The target, translation initiation factor IF-3 from an uncultured Oscillibacter species: MNYGKFRFEQSKREKEARKNQHVVEIKEIRMSPGIDIGDFNTKLKNAQKFIAEGNRVKVSVRFRGREMAHTDIGRTLLKRFAEQCAETAALDKDAKLEGRMMSIFLSPKTGK

The starting design, an 87-residue minibinder: HRLLDMIFDKILPFSNLLDYLEDIEGDIEDIEDAVREARELSDRTRRRLLNKIDIILNSVRNAIKDVRNIMKFLRELEQAVKEALSQ

The site has two parts: a target helix carrying G38, D39, T42, K43, K45 and N46, and a positively charged patch formed by R30, R62, R64, R66 and R100. The binder's first helix spans both, while its second meets mainly the target helix, through positions 71, 75 and 78.

All structures and binding effects here are model predictions, and experiments might disagree. Each step mutates the baseline, the best design so far. Mutated residues always belong to the binder, and their contact partners to the target.

## Step 1

What happens with S to W at position 15, E to L at 25 and R to E at 75? S15 hydrogen-bonds to target D39 and K43, E25 forms a salt bridge with R64, and R75 rests against G38.

The variant comes out far behind in the prediction, with no reliable placement. Tryptophan may crowd the serine's space, though any of the three could be responsible.

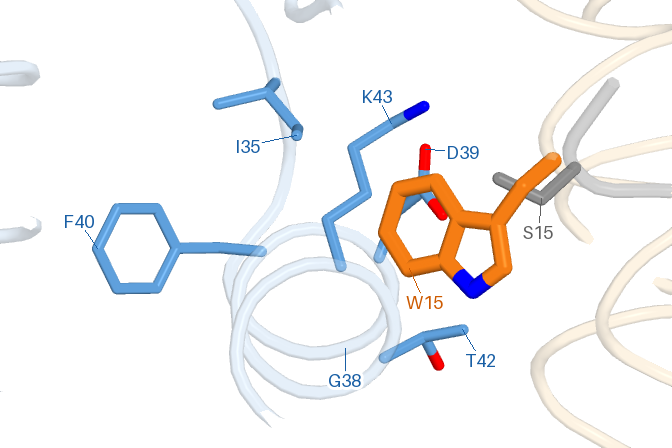
S to W at position 15, overlaid on the earlier pose near D39 and K43, with the old side chain gray, the new orange and target residues blue. These views use one predicted model apiece and draw its polar contacts as dashes; some don't hold up in repeat predictions, and the text doesn't count them.

## Step 2

How about K to Y at position 10, P to A at 13 and E to Y at 78? Only E78 has a steady partner, pairing with target K45.

This design is predicted to bind more tightly and becomes the baseline. Y78 hydrogen-bonds to K45, while Y10 and A13 make no lasting contact. Removing proline may steady the first helix, but the contributions cannot be separated.

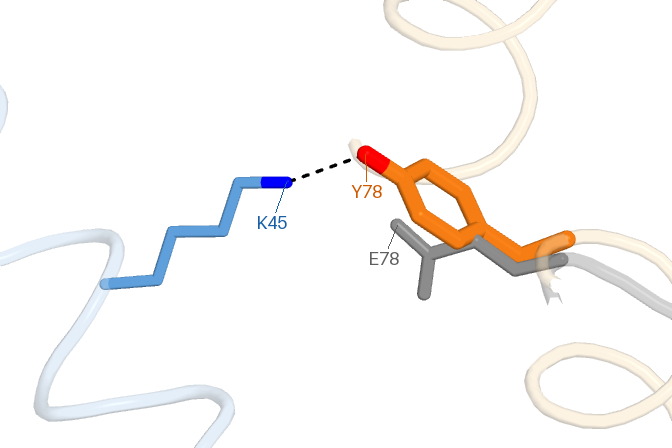
E to Y at position 78, beside target K45.

## Step 3

What follows from D to E at position 23, D to S at 27 and E to T at 32? These acids pair with target arginines: D23 with R30 and R62, D27 with R62, and E32 with R66.

The result is inferior by the score. E23 still pairs with R30, but the bridges to R62 go, and T32 only grazes R66. Lost charge pairing is the likely cost.

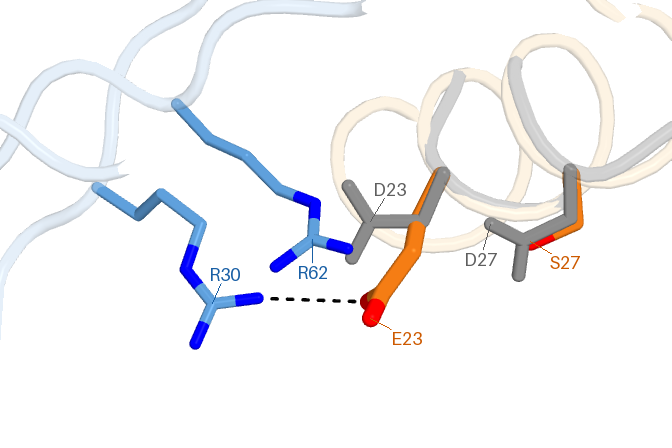
D to E at position 23 and D to S at 27, with target R30 and R62.

## Step 4

Where do S to A at position 15, D to M at 23 and E to R at 25 lead? The serine bonds to target D39 and K43, and the acids to R30, R62 and R64.

Predicted binding is far weaker, and the pose is uncertain. Alanine lacks the hydroxyl, methionine lacks the charge, and arginine may repel target R64.

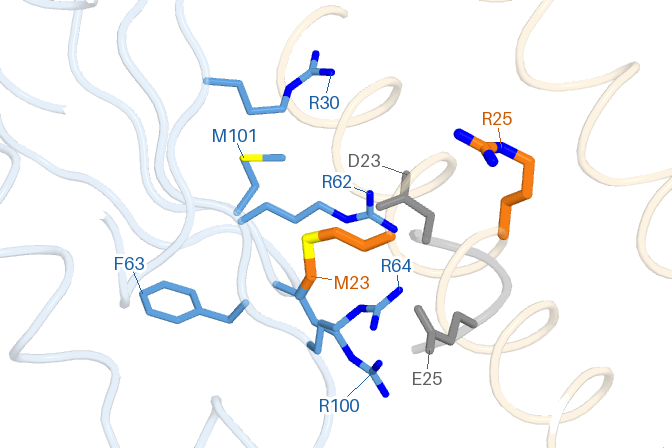
D to M at position 23 and E to R at 25, near target R30, R62 and R64.

## Step 5

What of G to I at position 26, E to F at 32 and Y to H at 78? G26 brushes target R64, E32 pairs with R66, and Y78 bonds to K45.

It falls behind in the prediction. I26 settles against R62 and R64, but F32 loses contact, H78 hardly reaches K45, and binder D33 loses its bridge to R66. These losses probably outweigh the added packing.

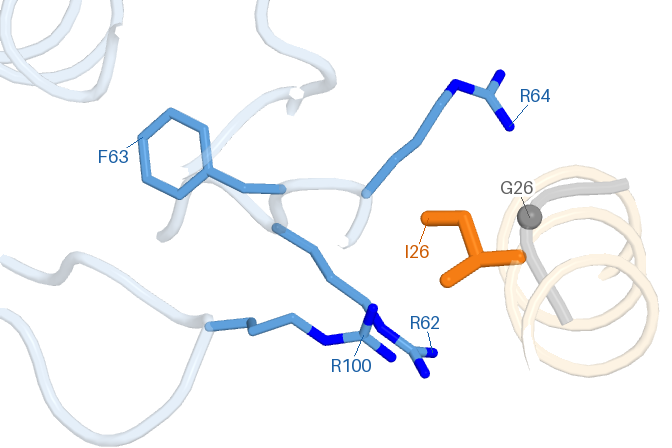
G to I at position 26, near target R62 and R64.

## Step 6

How do D to Y at position 19, E to Q at 29 and M to Y at 71 fare? D19 pairs with target K43 but sits near the like-charged D39. E29 bridges R64 and R66, and M71 leans on D39.

By the score, the variant is far inferior. No dependable pose emerges, perhaps because both acids' salt bridges are removed.

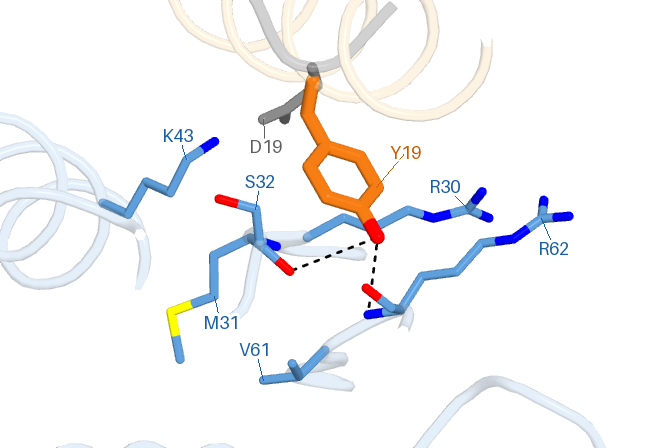
D to Y at position 19, near target R30, S32 and K43.

## Step 7

What if D to Y at position 19 comes instead with F to L at 8 and R to F at 75? D19 pairs with target K43, and F8 lies against T42 and K45. In this baseline, R75 pairs with D39 and hydrogen-bonds to T42 and the G38 backbone.

This too is predicted to bind far more weakly, without a trustworthy pose. The shared Y19 is a suspect, though never tested alone.

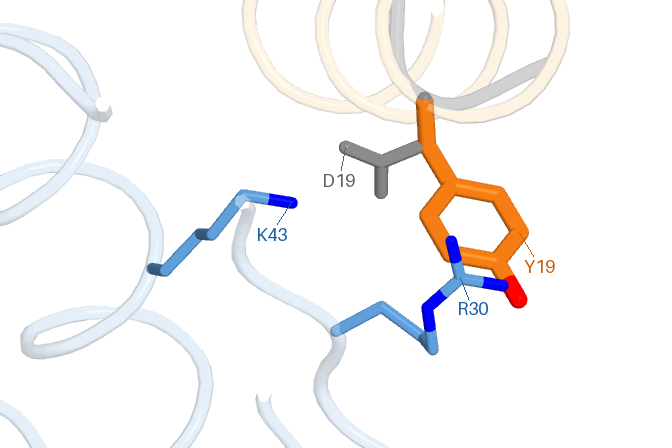
D to Y at position 19, overlaid on the earlier pose beside target R30 and K43.

## Step 8

What comes of L to A at position 12, S to D at 15 and R to N at 75? All face the target helix: L12 at N46, S15 at D39 and K43, and R75 around G38.

The design lands far behind in the prediction, its placement unresolved. D15 may repel target D39, and the shorter side chains may leave gaps.

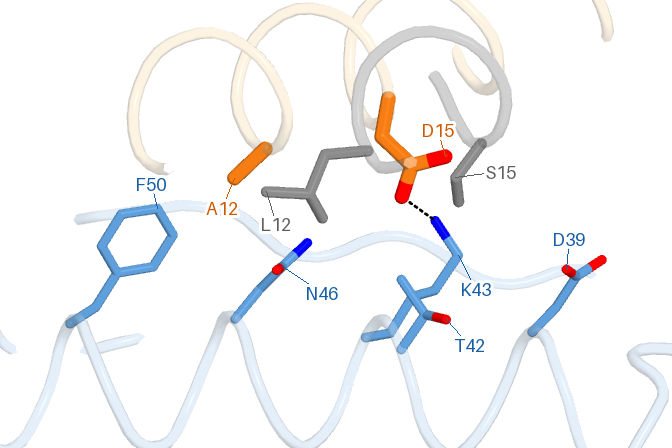
S to D at position 15 and L to A at 12, with target D39, K43 and N46.

## Step 9

And E to I at position 22, D to Q at 23 and E to R at 29? E22 hydrogen-bonds to target S32, while D23 and E29 pair with the arginine patch.

Much weaker binding is predicted, with no clear docking. Removing acids and adding arginine plausibly spoils the charge match.

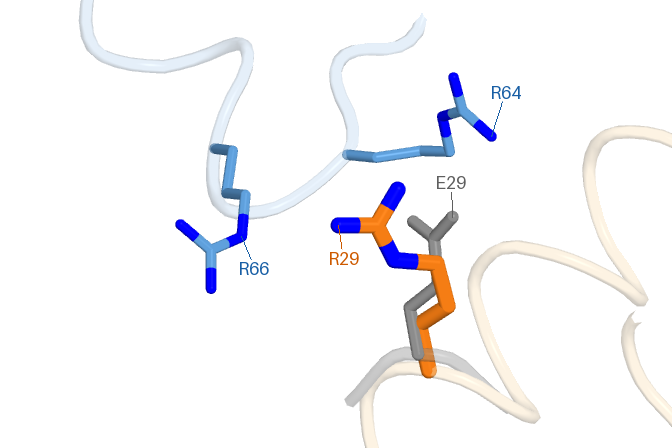
E to R at position 29, with target R64 and R66.

## Step 10

What would you expect from G to D at position 26, R to W at 75 and Y to E at 78? G26 skims target R64, R75 holds G38, D39 and T42, and Y78 bonds to K45.

The combination is far inferior by the score. Without a credible pose, contacts cannot explain why.

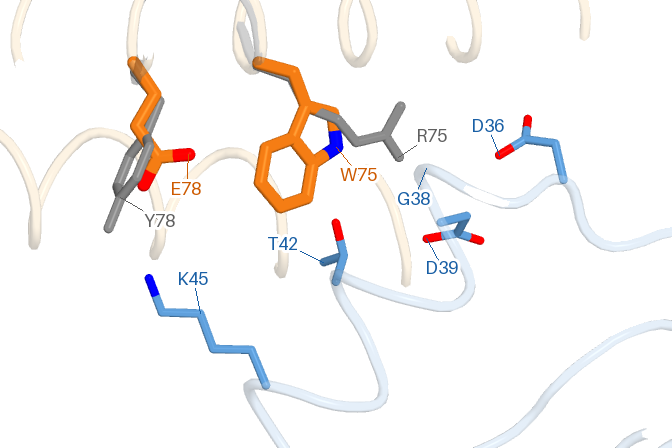
R to W at position 75 and Y to E at 78, overlaid on the earlier pose near target G38, T42 and K45.

## Step 11

How about L to N at position 12, L to R at 18 and R to E at 61? L12 touches target N46, L18 just reaches D39, and R61, on the second helix, sits near the like-charged R66.

The prediction puts it far behind. N12 hydrogen-bonds to N46, E61 has no steady partner, and R18 pairs with D39 but approaches the positive K43. That repulsion may contribute, as may binder M71 losing its contact with D39.

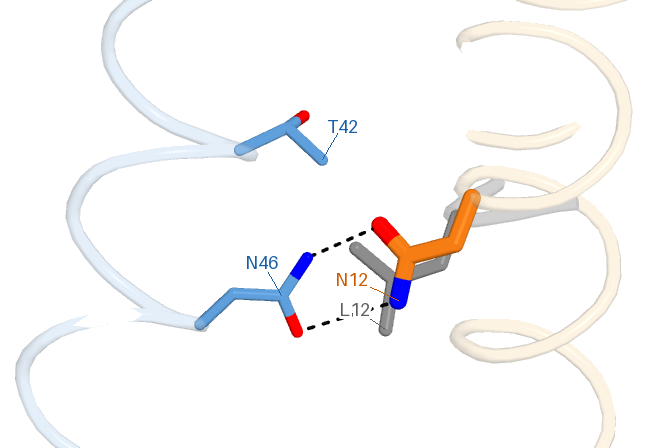
L to N at position 12, with target T42 and N46.

## Step 12

What do E to A at position 22, D to E at 23 and R to H at 75 bring? E22 bonds to target S32, D23 to R30 and R62, and R75 to G38, D39 and T42.

Modelled binding is far weaker. E23 keeps its bridges, but binder D27 loses R62, A22 loses S32, and H75 retains only T42. Reduced coverage of the target helix may matter.

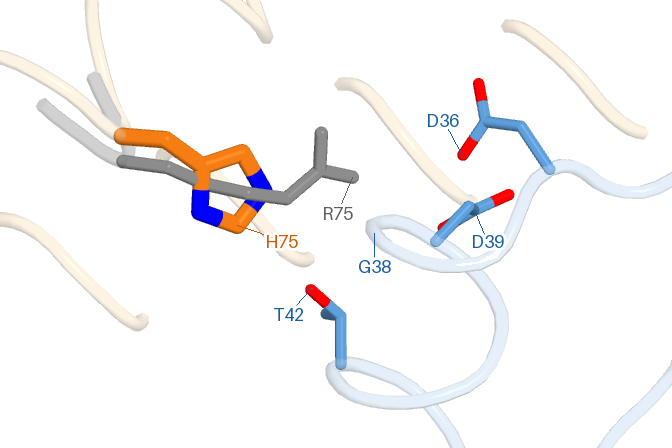
R to H at position 75, near target G38, D39 and T42.

## Step 13

Where do L to Q at position 12, S to W at 15 and D to Q at 23 leave us? L12 meets target N46, S15 bonds to D39 and K43, and D23 bridges R30 and R62.

The variant trails far behind in the prediction and cannot be placed reliably. As in step 1, crowding by W15 is plausible.

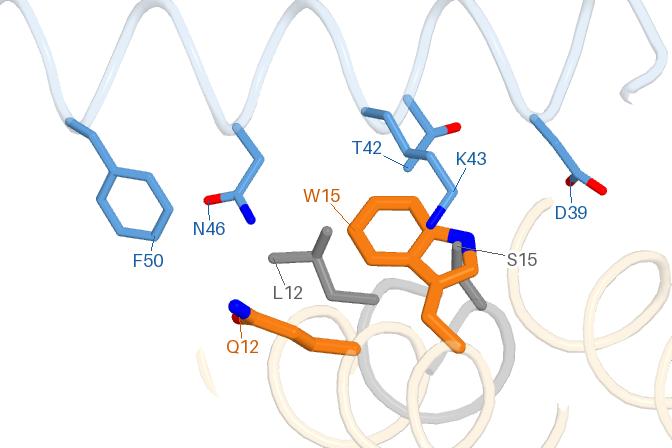
S to W at position 15 and L to Q at 12, near target D39, K43 and N46.

## Step 14

What about F to M at position 8, R to W at 61 and R to K at 75? F8 contacts target T42 and K45, R61 lies near R66, and R75 engages G38, D39 and T42.

It is far inferior by the score, with an uncertain pose. Keeping a positive charge at 75 does not suffice here, but the cause is unclear.

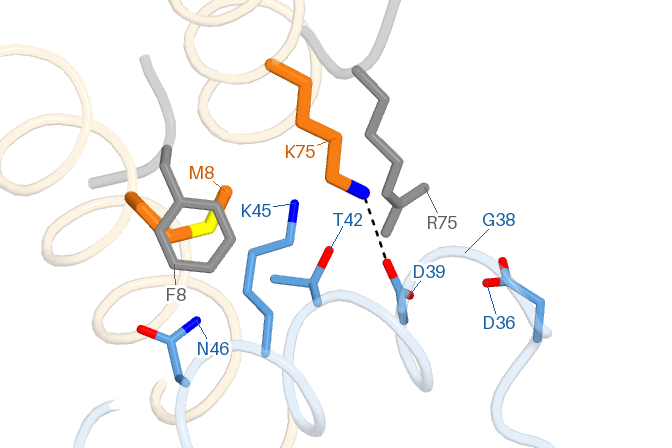
R to K at position 75 and F to M at 8, near target D39, T42 and K45.

## Step 15

What happens with I to L at position 11, E to T at 22 and R to W at 75? I11 rests on target T42, E22 bonds to S32, and R75 holds G38, D39 and T42.

This design comes out ahead in the prediction and becomes the baseline. W75 covers G38, N41 and T42, keeping hydrogen bonds to T42 and the G38 backbone, while L11 and T22 make only glancing contact. Binder F8, L18 and R68 gain packing, although D27 loses its bridge to R62.

A broad ring plausibly suits the open surface over a glycine. Yet step 10 also contains W75, so any benefit appears to depend on the accompanying mutations.

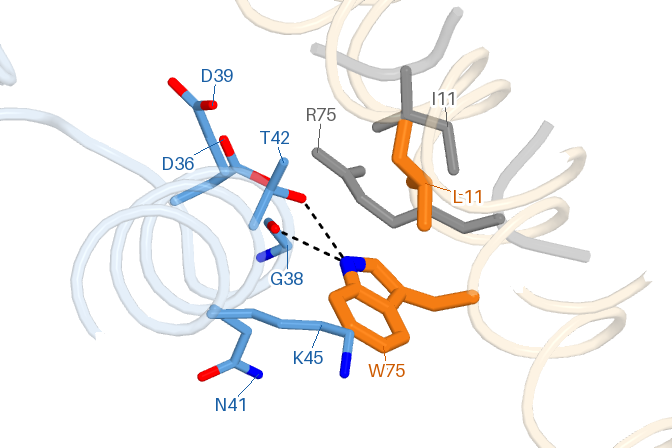
R to W at position 75 and I to L at 11, with target G38, N41 and T42.

## Step 16

How do M to A at position 6, E to Q at 25 and I to L at 56 fare? Only E25 steadily touches the target, lying against R64 and pairing with its charge.

Tighter binding is predicted, and all three mutations carry forward. Q25 keeps the packing without the salt bridge, while A6 and L56 stay off the interface. The contacts do not explain the gain.

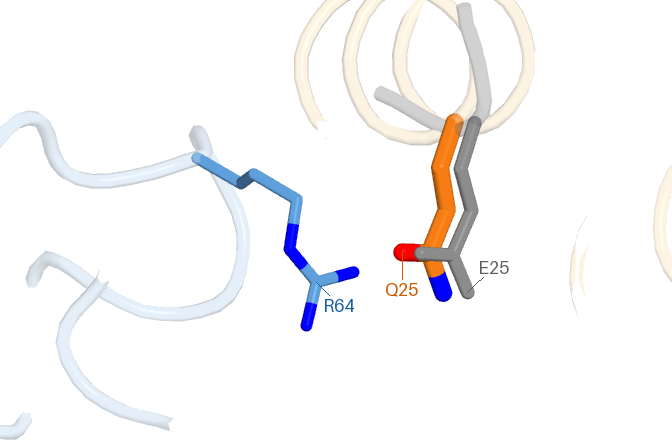
E to Q at position 25, beside target R64.

## Step 17

What follows from L to I at position 12, L to Q at 18 and E to L at 29? L12 touches target N46, L18 touches D39, and E29 bridges R64 and R66.

The variant is predicted to bind far more weakly, with no convincing placement. Losing E29's charge is a plausible cause, consistent with steps 6 and 9.

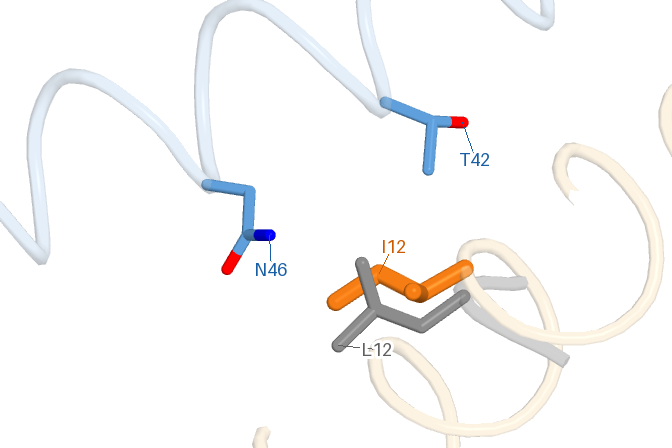
L to I at position 12, overlaid on the earlier pose near target T42 and N46.

## What does this target want?

The best design combines steps 2, 15 and 16, and comes out far ahead of the start in the prediction, with a confidently modelled interface.

Its sequence: HRLLDAIFDYLLAFSNLLDYLTDIQGDIEDIEDAVREARELSDRTRRRLLNKIDILLNSVRNAIKDVRNIMKFLWELYQAVKEALSQ

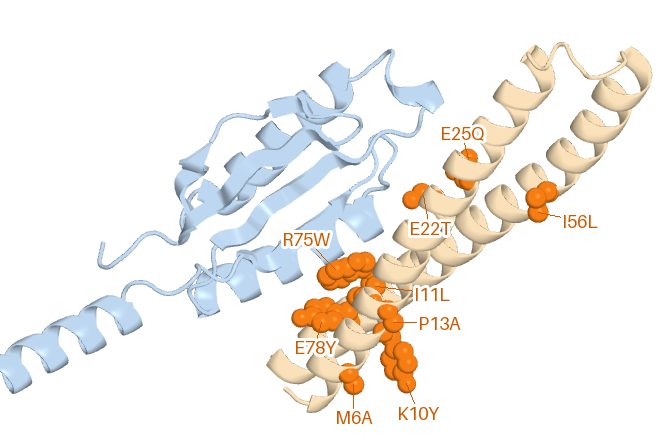
The final complex, with the target pale blue, the binder pale orange and side chains that differ from the start as orange spheres.

Because mutations come in groups, preferences at single positions remain inferences. Against the target's arginine patch, the predictions favor acids at binder positions 23, 29, 30, 32 and 33, while neutral glutamine serves at 25.

Along the target helix, they favor hydrophobic packing from F8, L12, L18 and M71, a small hydrogen-bonding serine at 15, and an acid at 19 facing target K43. Aromatics that also hydrogen-bond fit at 75 and 78, and binder R68 pairs with target D36.

The predictions disfavor combinations that strip acids from 19, 23 or 29, replace L12 or S15, or add positive charge facing the target's arginines.